# A nanobody against a Legionellales antitoxin-domain protein

The starting design is a 119-residue nanobody that sits on a largely helical surface of its target, the antitoxin Xre/MbcA/ParS-like toxin-binding domain-containing protein from Legionellales. All structures and binding effects described here are computed, not measured.

Target sequence: MNISENIQPRKNLVLTKAFCNLAKFYSLTGKDIKHITGISEAGFTRLNQGVKFISPDTKEGEMALLLLRVYRSLNSLVGNNHEKAKRWLNSRNQYFKKTPLEEMATVAGLVSVVNYLDAMRGKL

Starting nanobody: EVQLQESGGGLVQAGGSLRLSCAASGRTDDLFVMGWFRQAPGKEREFVAEIFFSDGNTYYADSVKGRFTISRDNAKNTVYLQMNSLKPEDTAVYYCAAAYVYDPFEYYWGQGTQVTVSS

Computed backbone of the complex, before any changes:
């Protein structure tokens, strides 16, 4: 058996675990998750219980991957300090005219936060 | 990035046991999973076992269920693979693997440790 025959179920498992871990690190609520990804609060509970999985090939999976990119860039900028990252997400940002968490509630906004953070890393 | 160092491989008779260790060093913040893969000569690298850090849940390949146990020492950033009831089919190079939460499909690998099970 080669590794490719088991790729998709493992990708779903791994993405789901990473996503749930991110939500814990940033103290994201079921409502935050719903606004950012479209995953229902009940669905998020089932993800945490290990009885539901996100596929990277779905729209919810694409949103989860973008949120993981936000985590990567933000965590790097704040030196792996989750409390600082949470404060940034919840503080009004002059560029967005709202909190980054609020900005991420649309696809365009989520992409804007990704791009903003990537640009900030490039200016360091 | 993370560096992974395996140890504990060797030669053992069928039915015997070995315990593999993998120590993670370097950038270990944001690792969320560690595990073991193996590759026999002429074969593709295959999944053996993994442990997720947030919930401690473990997953195993069918070929090793009931015989192998993965565990983790959180304080030392170390995972272990206890291999019991070894068979000649378990002969392979065993690789430690780890991934960061933000790039969960990009595995980092150790250099591997040889396990040889003689009949």

Residues are numbered sequentially along each chain, not by an antibody scheme. The binder's Phe32, Phe52 and Tyr59 cover a helical stretch comprising target Leu13, Val14, Lys17 and Ala18. Binder Glu50, Asp55 and Asp103 form salt bridges with target Arg10, Lys17 and Arg72, respectively. The CDR3 loop spans from target Lys11 and Pro56 to Tyr71, where binder Asp30 of CDR1 also makes a hydrogen bond.

## The aromatic side chains of the three loops

Round 1 changes binder Tyr102 to Asp in CDR3. In silico, the variant's affinity declines relative to the running best, here the starting design. Asp lies against target Tyr71 and Arg72 as Tyr does, but its neighbours shift. Binder Val101 gains target Asn21 and Phe25, while binder Pro104 and Phe105 let go of target Leu68 and Pro56. Those losses may outweigh the gains.

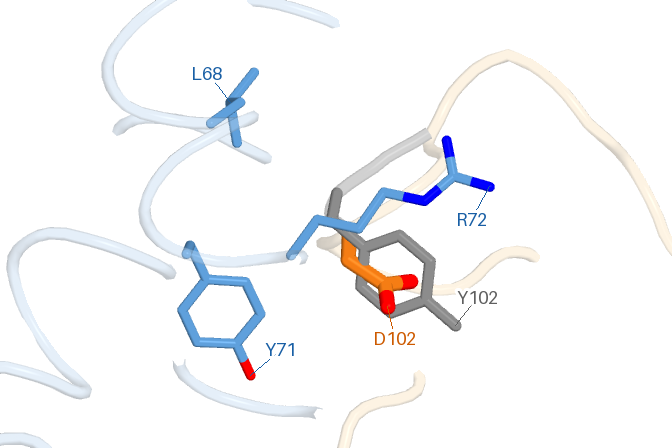
Tyr102 to Asp beside target Leu68, Tyr71 and Arg72, with the old side chain gray, the new one orange and target residues blue. In every panel, a dashed line is a polar contact in that particular model; a bond that most other predictions lack is treated as absent in the text.

Round 2 changes binder Phe52 to Leu in CDR2. In this variant, predicted recognition of the target is far poorer than in the running best. The phenyl ring covers target Leu13, Val14 and Lys17, whereas with Leu the binder cannot be placed reliably. A broad, flat side chain may be needed to span this patch.

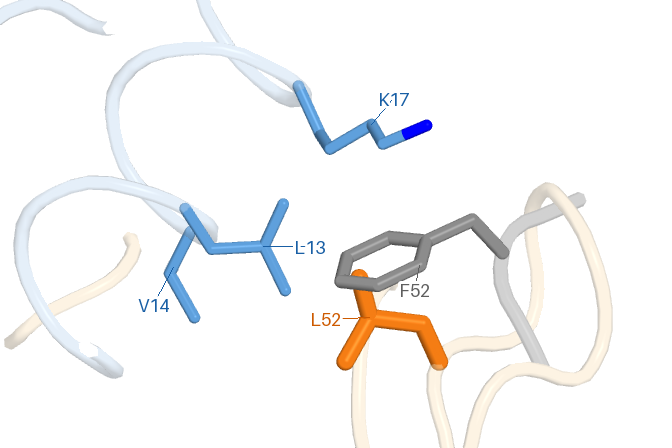
Phe52 to Leu, with target Leu13, Val14 and Lys17.

Round 3 changes binder Phe52 to Val, which, by prediction, probably impairs binding severely. Again, no dependable arrangement of the complex emerges. Val is shorter still than Leu, and together they suggest that hydrophobicity cannot replace the ring's reach over target Leu13, Val14 and Lys17. Phe52 stays.

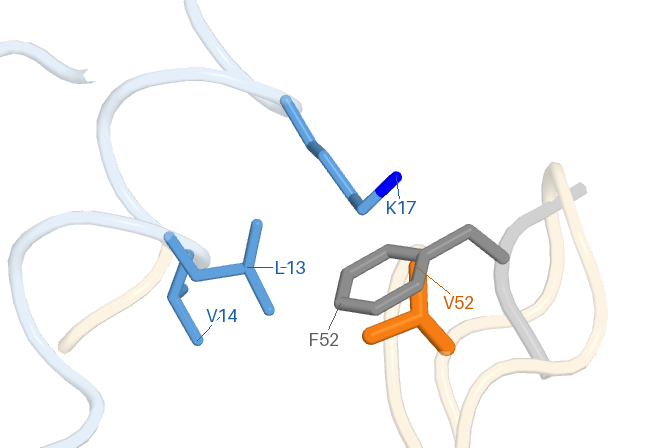
Phe52 to Val, with target Leu13, Val14 and Lys17.

Round 4 changes binder Tyr59 to Trp, also in CDR2. It would seem that the edit leaves modelled affinity lower. Tyr rests on target Leu13 and Lys17, while Trp keeps Leu13 but trades Lys17 for Arg10. The larger ring apparently gains too little to repay leaving the lysine, and Tyr59 remains.

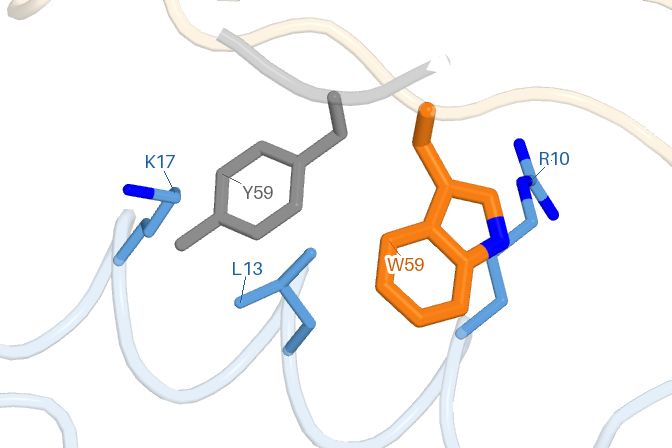
Tyr59 to Trp, with target Arg10, Leu13 and Lys17.

Round 5 changes binder Phe32 to Tyr in CDR1. Computed affinity falls far below that of the running best. Phe nestles against target Val14, Lys17 and Ala18, but the Tyr variant yields no trustworthy structure to compare. The added hydroxyl may lack room, or a hydrogen-bond partner, on this largely nonpolar patch.

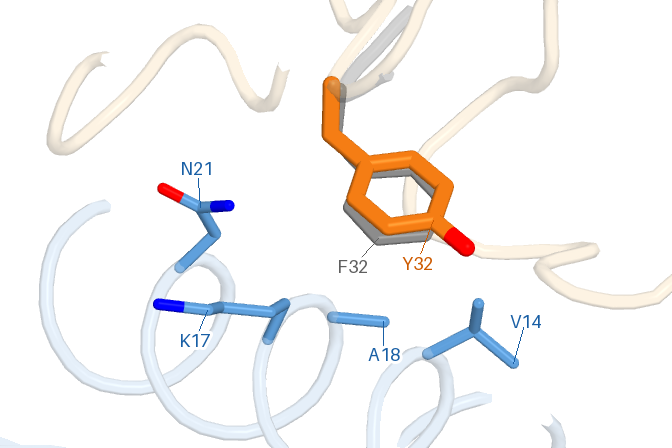
Phe32 to Tyr, with target Val14, Lys17, Ala18 and Asn21.

Round 6 changes binder Phe32 to Leu. Predicted recognition improves over the running best, and Leu32 is carried forward. Leu keeps target Lys17 and Ala18, though not Val14 in this model, and binder Val101 gains target Asn21 and Phe25. Given the Tyr result, a plausible reading is that space is tight and a smaller nonpolar group lets CDR3 settle alongside.

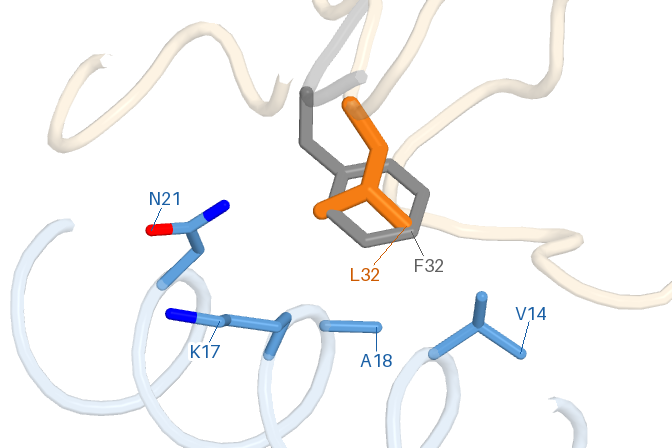
Phe32 to Leu, with target Val14, Lys17, Ala18 and Asn21.

## Charged and nonpolar contacts of CDR2 and CDR3

Round 7 changes binder Asp55 to Met in CDR2. The edit is expected to impair binding greatly. The salt bridge to target Lys17 disappears, and Met finds no lasting partner. Binder Ser54 also loses its hydrogen bond to target Asn21, and binder Tyr59 and Phe105 part from target Lys17 and Pro56. The charge pair may therefore help position its surroundings.

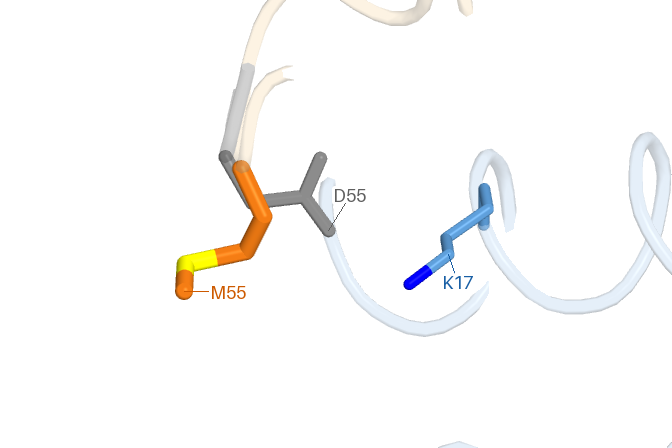
Asp55 to Met, with target Lys17.

Round 8 changes binder Phe105 to Leu in CDR3. This appears to leave predicted affinity higher, and Leu105 joins Leu32 in the running best. Phe touches target Lys11, Val14, Leu15 and Pro56, of which Leu retains Lys11 and Pro56. Binder Pro104 takes up target Leu15, binder Asp30 leans on target Tyr71, and binder Tyr59 hydrogen-bonds to target Lys17. Binder Asp30 and Val101 do lose target Asn75 and Asn21, but the smaller side chain may allow a better overall seating.

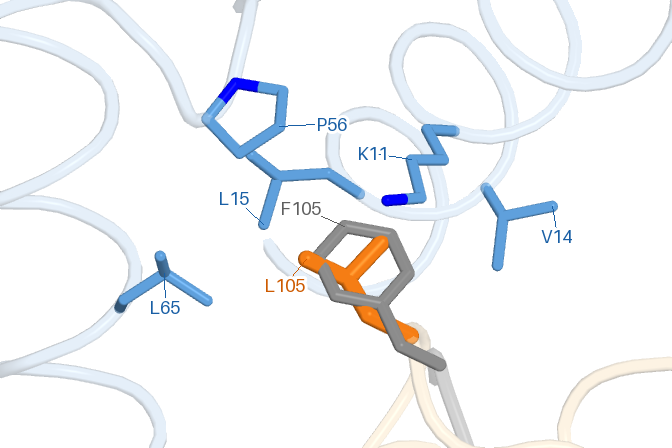
Phe105 to Leu, with target Lys11, Val14, Leu15, Pro56 and Leu65.

Round 9 changes binder Asp55 to Tyr. In silico, affinity drops sharply relative to the running best. Tyr reaches target Lys24, lying against it and forming a hydrogen bond, and binder Asp30 regains its bond to target Asn75. These additions apparently cannot replace the salt bridge to target Lys17, which Met also forfeits. Asp55 stays.

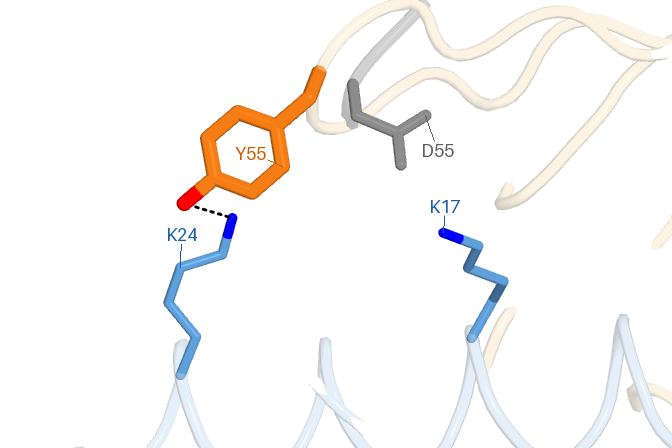
Asp55 to Tyr, with target Lys17 and Lys24.

Round 10 changes binder Asp103 to Asn in CDR3. Modelled recognition is about equal to that of the running best, which keeps Asp. The neutral amide gives up the salt bridge to target Arg72 and holds no stable contact, while binder Val101 regains target Asn21. This bridge seems to contribute little, perhaps because pairing the charges barely repays stripping them of water.

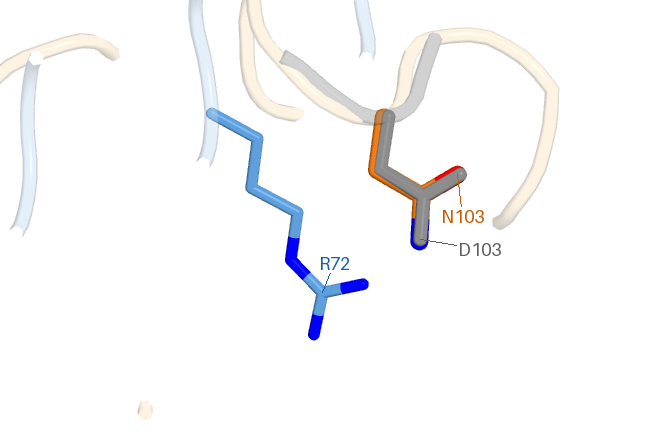
Asp103 to Asn, with target Arg72.

Round 11 again changes binder Tyr102 to Asp, now alongside Leu32 and Leu105. The computation indicates that it probably improves binding, and Asp102 is carried forward. Either side chain lies against target Tyr71 and Arg72, and binder Leu105 loses target Lys11, so the contacts do not explain the gain. A carboxylate could suit the nearby arginine, but round 1 suggests that any net benefit depends on one or both of the intervening leucine edits.

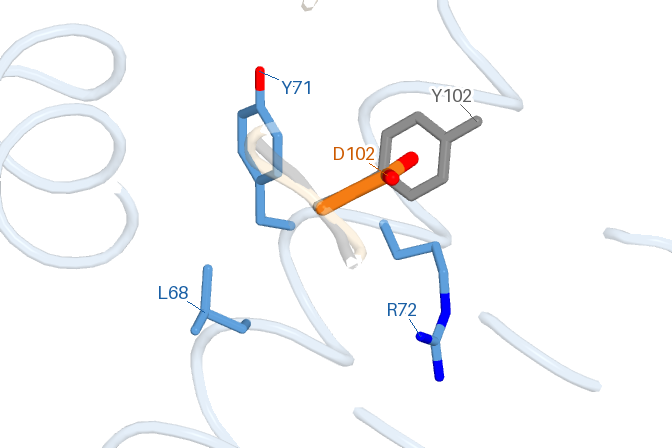
Tyr102 to Asp, with target Leu68, Tyr71 and Arg72.

Round 12 changes binder Glu50 to Asn in CDR2. It would seem that this leaves predicted affinity much lower. Shorter and uncharged, Asn loses the salt bridge to target Arg10 without finding another partner. Farther away, binder Asp30 releases target Tyr71 and binder Val101 releases target Phe25. The bridge may steady the orientation of the whole nanobody, and Glu50 remains.

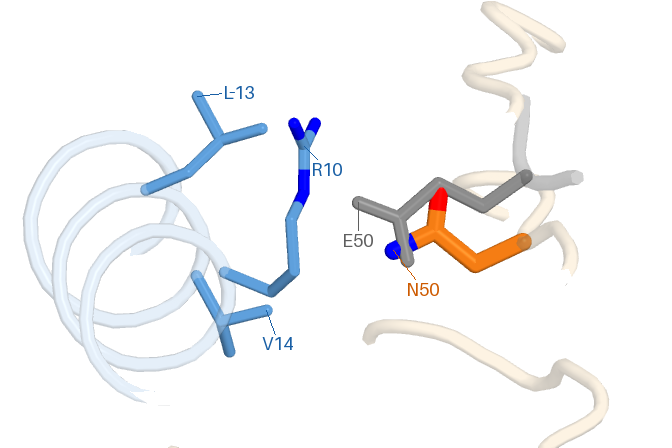
Glu50 to Asn, with target Arg10, Leu13 and Val14.

Round 13 changes binder Leu105 to Ile. The variant's computed affinity declines relative to the running best. Leu now rests on target Pro56 and Leu65, whereas Ile only grazes these and Lys11. The two are isomers, so shape is the likely cause: branching next to the backbone may keep Ile from lying flush.

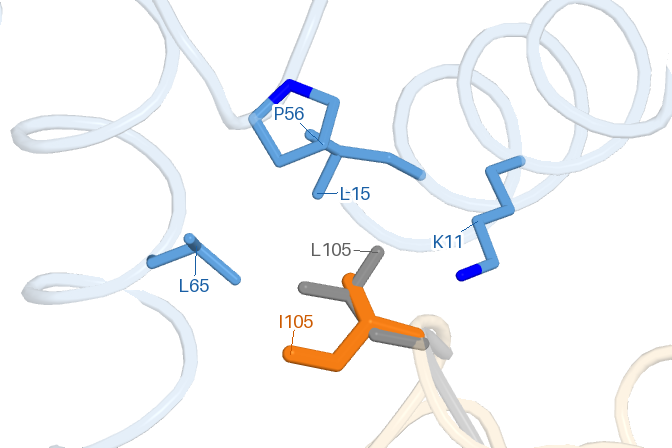
Leu105 to Ile, with target Lys11, Leu15, Pro56 and Leu65.

Round 14 changes binder Asp102 to Trp. Recognition is predicted to be poorer than in the running best. Trp still meets target Tyr71 and Arg72. Binder Asp30 gains a hydrogen bond to target Asn75 but loses its packing against Tyr71, binder Leu105 regains target Lys11, and the binder's framework Phe37 leaves target Ile7. With both leucines present, a bulky ring here, whether Tyr or Trp, may seat the binder less well than Asp.

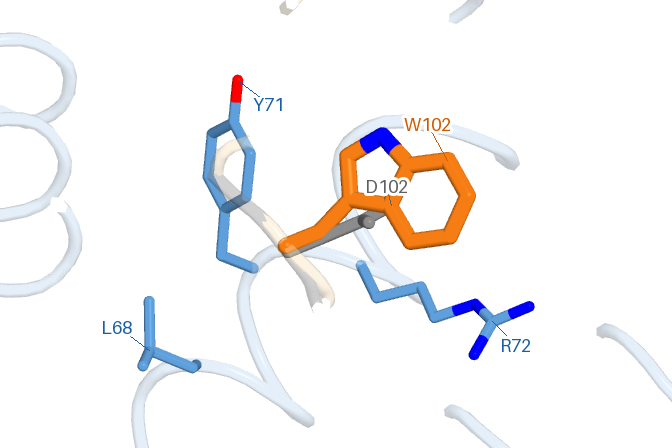
Asp102 to Trp, with target Leu68, Tyr71 and Arg72.

## The flanks of CDR1 and CDR2

Round 15 changes binder Asp29 to Glu in CDR1. This probably makes little difference to predicted binding, and Asp stays. Both acids merely brush Asn80 in a target loop, as befits a peripheral position. Binder Glu44 gains a hydrogen bond to target Asn6 and binder Trp109 meets target Ile7, without evident benefit.

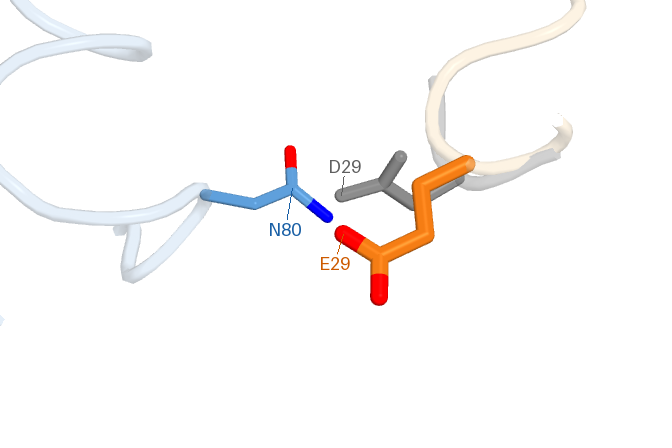
Asp29 to Glu, with target Asn80.

Round 16 changes binder Tyr59 to Glu. The edit appears to leave modelled affinity lower. Glu keeps target Leu13 but loses Lys17 despite its complementary charge, and binder Phe37 parts from target Ile7. Trp also loses the lysine, which suggests that Tyr's value lies in covering both target Leu13 and Lys17.

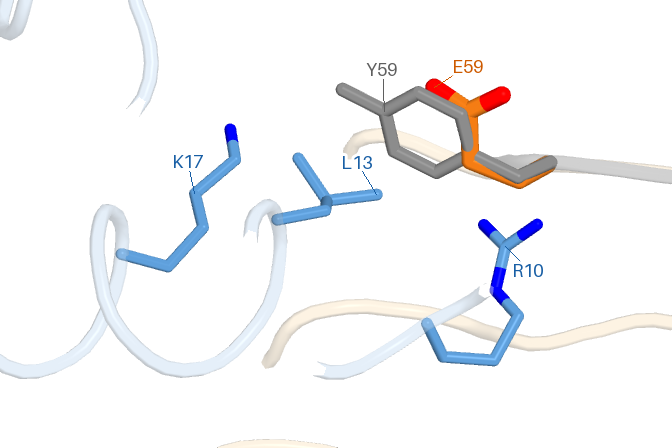
Tyr59 to Glu, with target Arg10, Leu13 and Lys17.

## The interface as a whole

The best design overall comes from round 11 and combines the binder edits Phe32 to Leu, Phe105 to Leu and Tyr102 to Asp. It is predicted to bind far better than the starting design, and its interface is modelled with confidence.

Final nanobody: EVQLQESGGGLVQAGGSLRLSCAASGRTDDLLVMGWFRQAPGKEREFVAEIFFSDGNTYYADSVKGRFTISRDNAKNTVYLQMNSLKPEDTAVYYCAAAYVDDPLEYYWGQGTQVTVSS

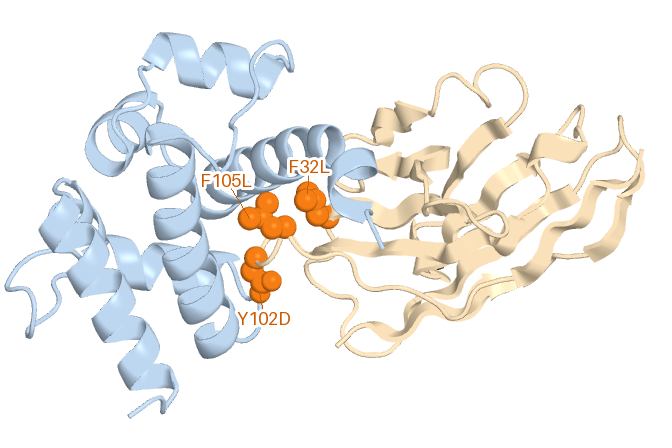
The whole final complex, with the target pale blue, the binder pale orange and the side chains that differ from the start as orange spheres.

The predictions favor a binder that grips the target's Arg10 to Ala18 stretch through both charge and shape. Binder Glu50 and Asp55 supply the acids for target Arg10 and Lys17, while binder Phe52 and Tyr59 lay rings across target Leu13 and Lys17. Leu is preferred to Phe at binder position 32, where it finally touches target Val14, Lys17 and Ala18, and at 105, against target Pro56 and Leu65. With those in place, Asp is favored at binder position 102, beside target Tyr71 and Arg72. Binder Asp30, Val101 and Pro104 add contacts that no edit tests directly, while positions 29 and 103 tolerate the conservative edits tried.

In the binder, the predictions disfavor neutral replacements at 50 or 55, smaller aliphatic groups at 52, Trp or Glu at 59, Tyr at 32, Ile at 105 and Trp at 102. They also show that salt bridges differ in worth, and that an edit disfavored in one design can merit another try once other parts of the interface have changed.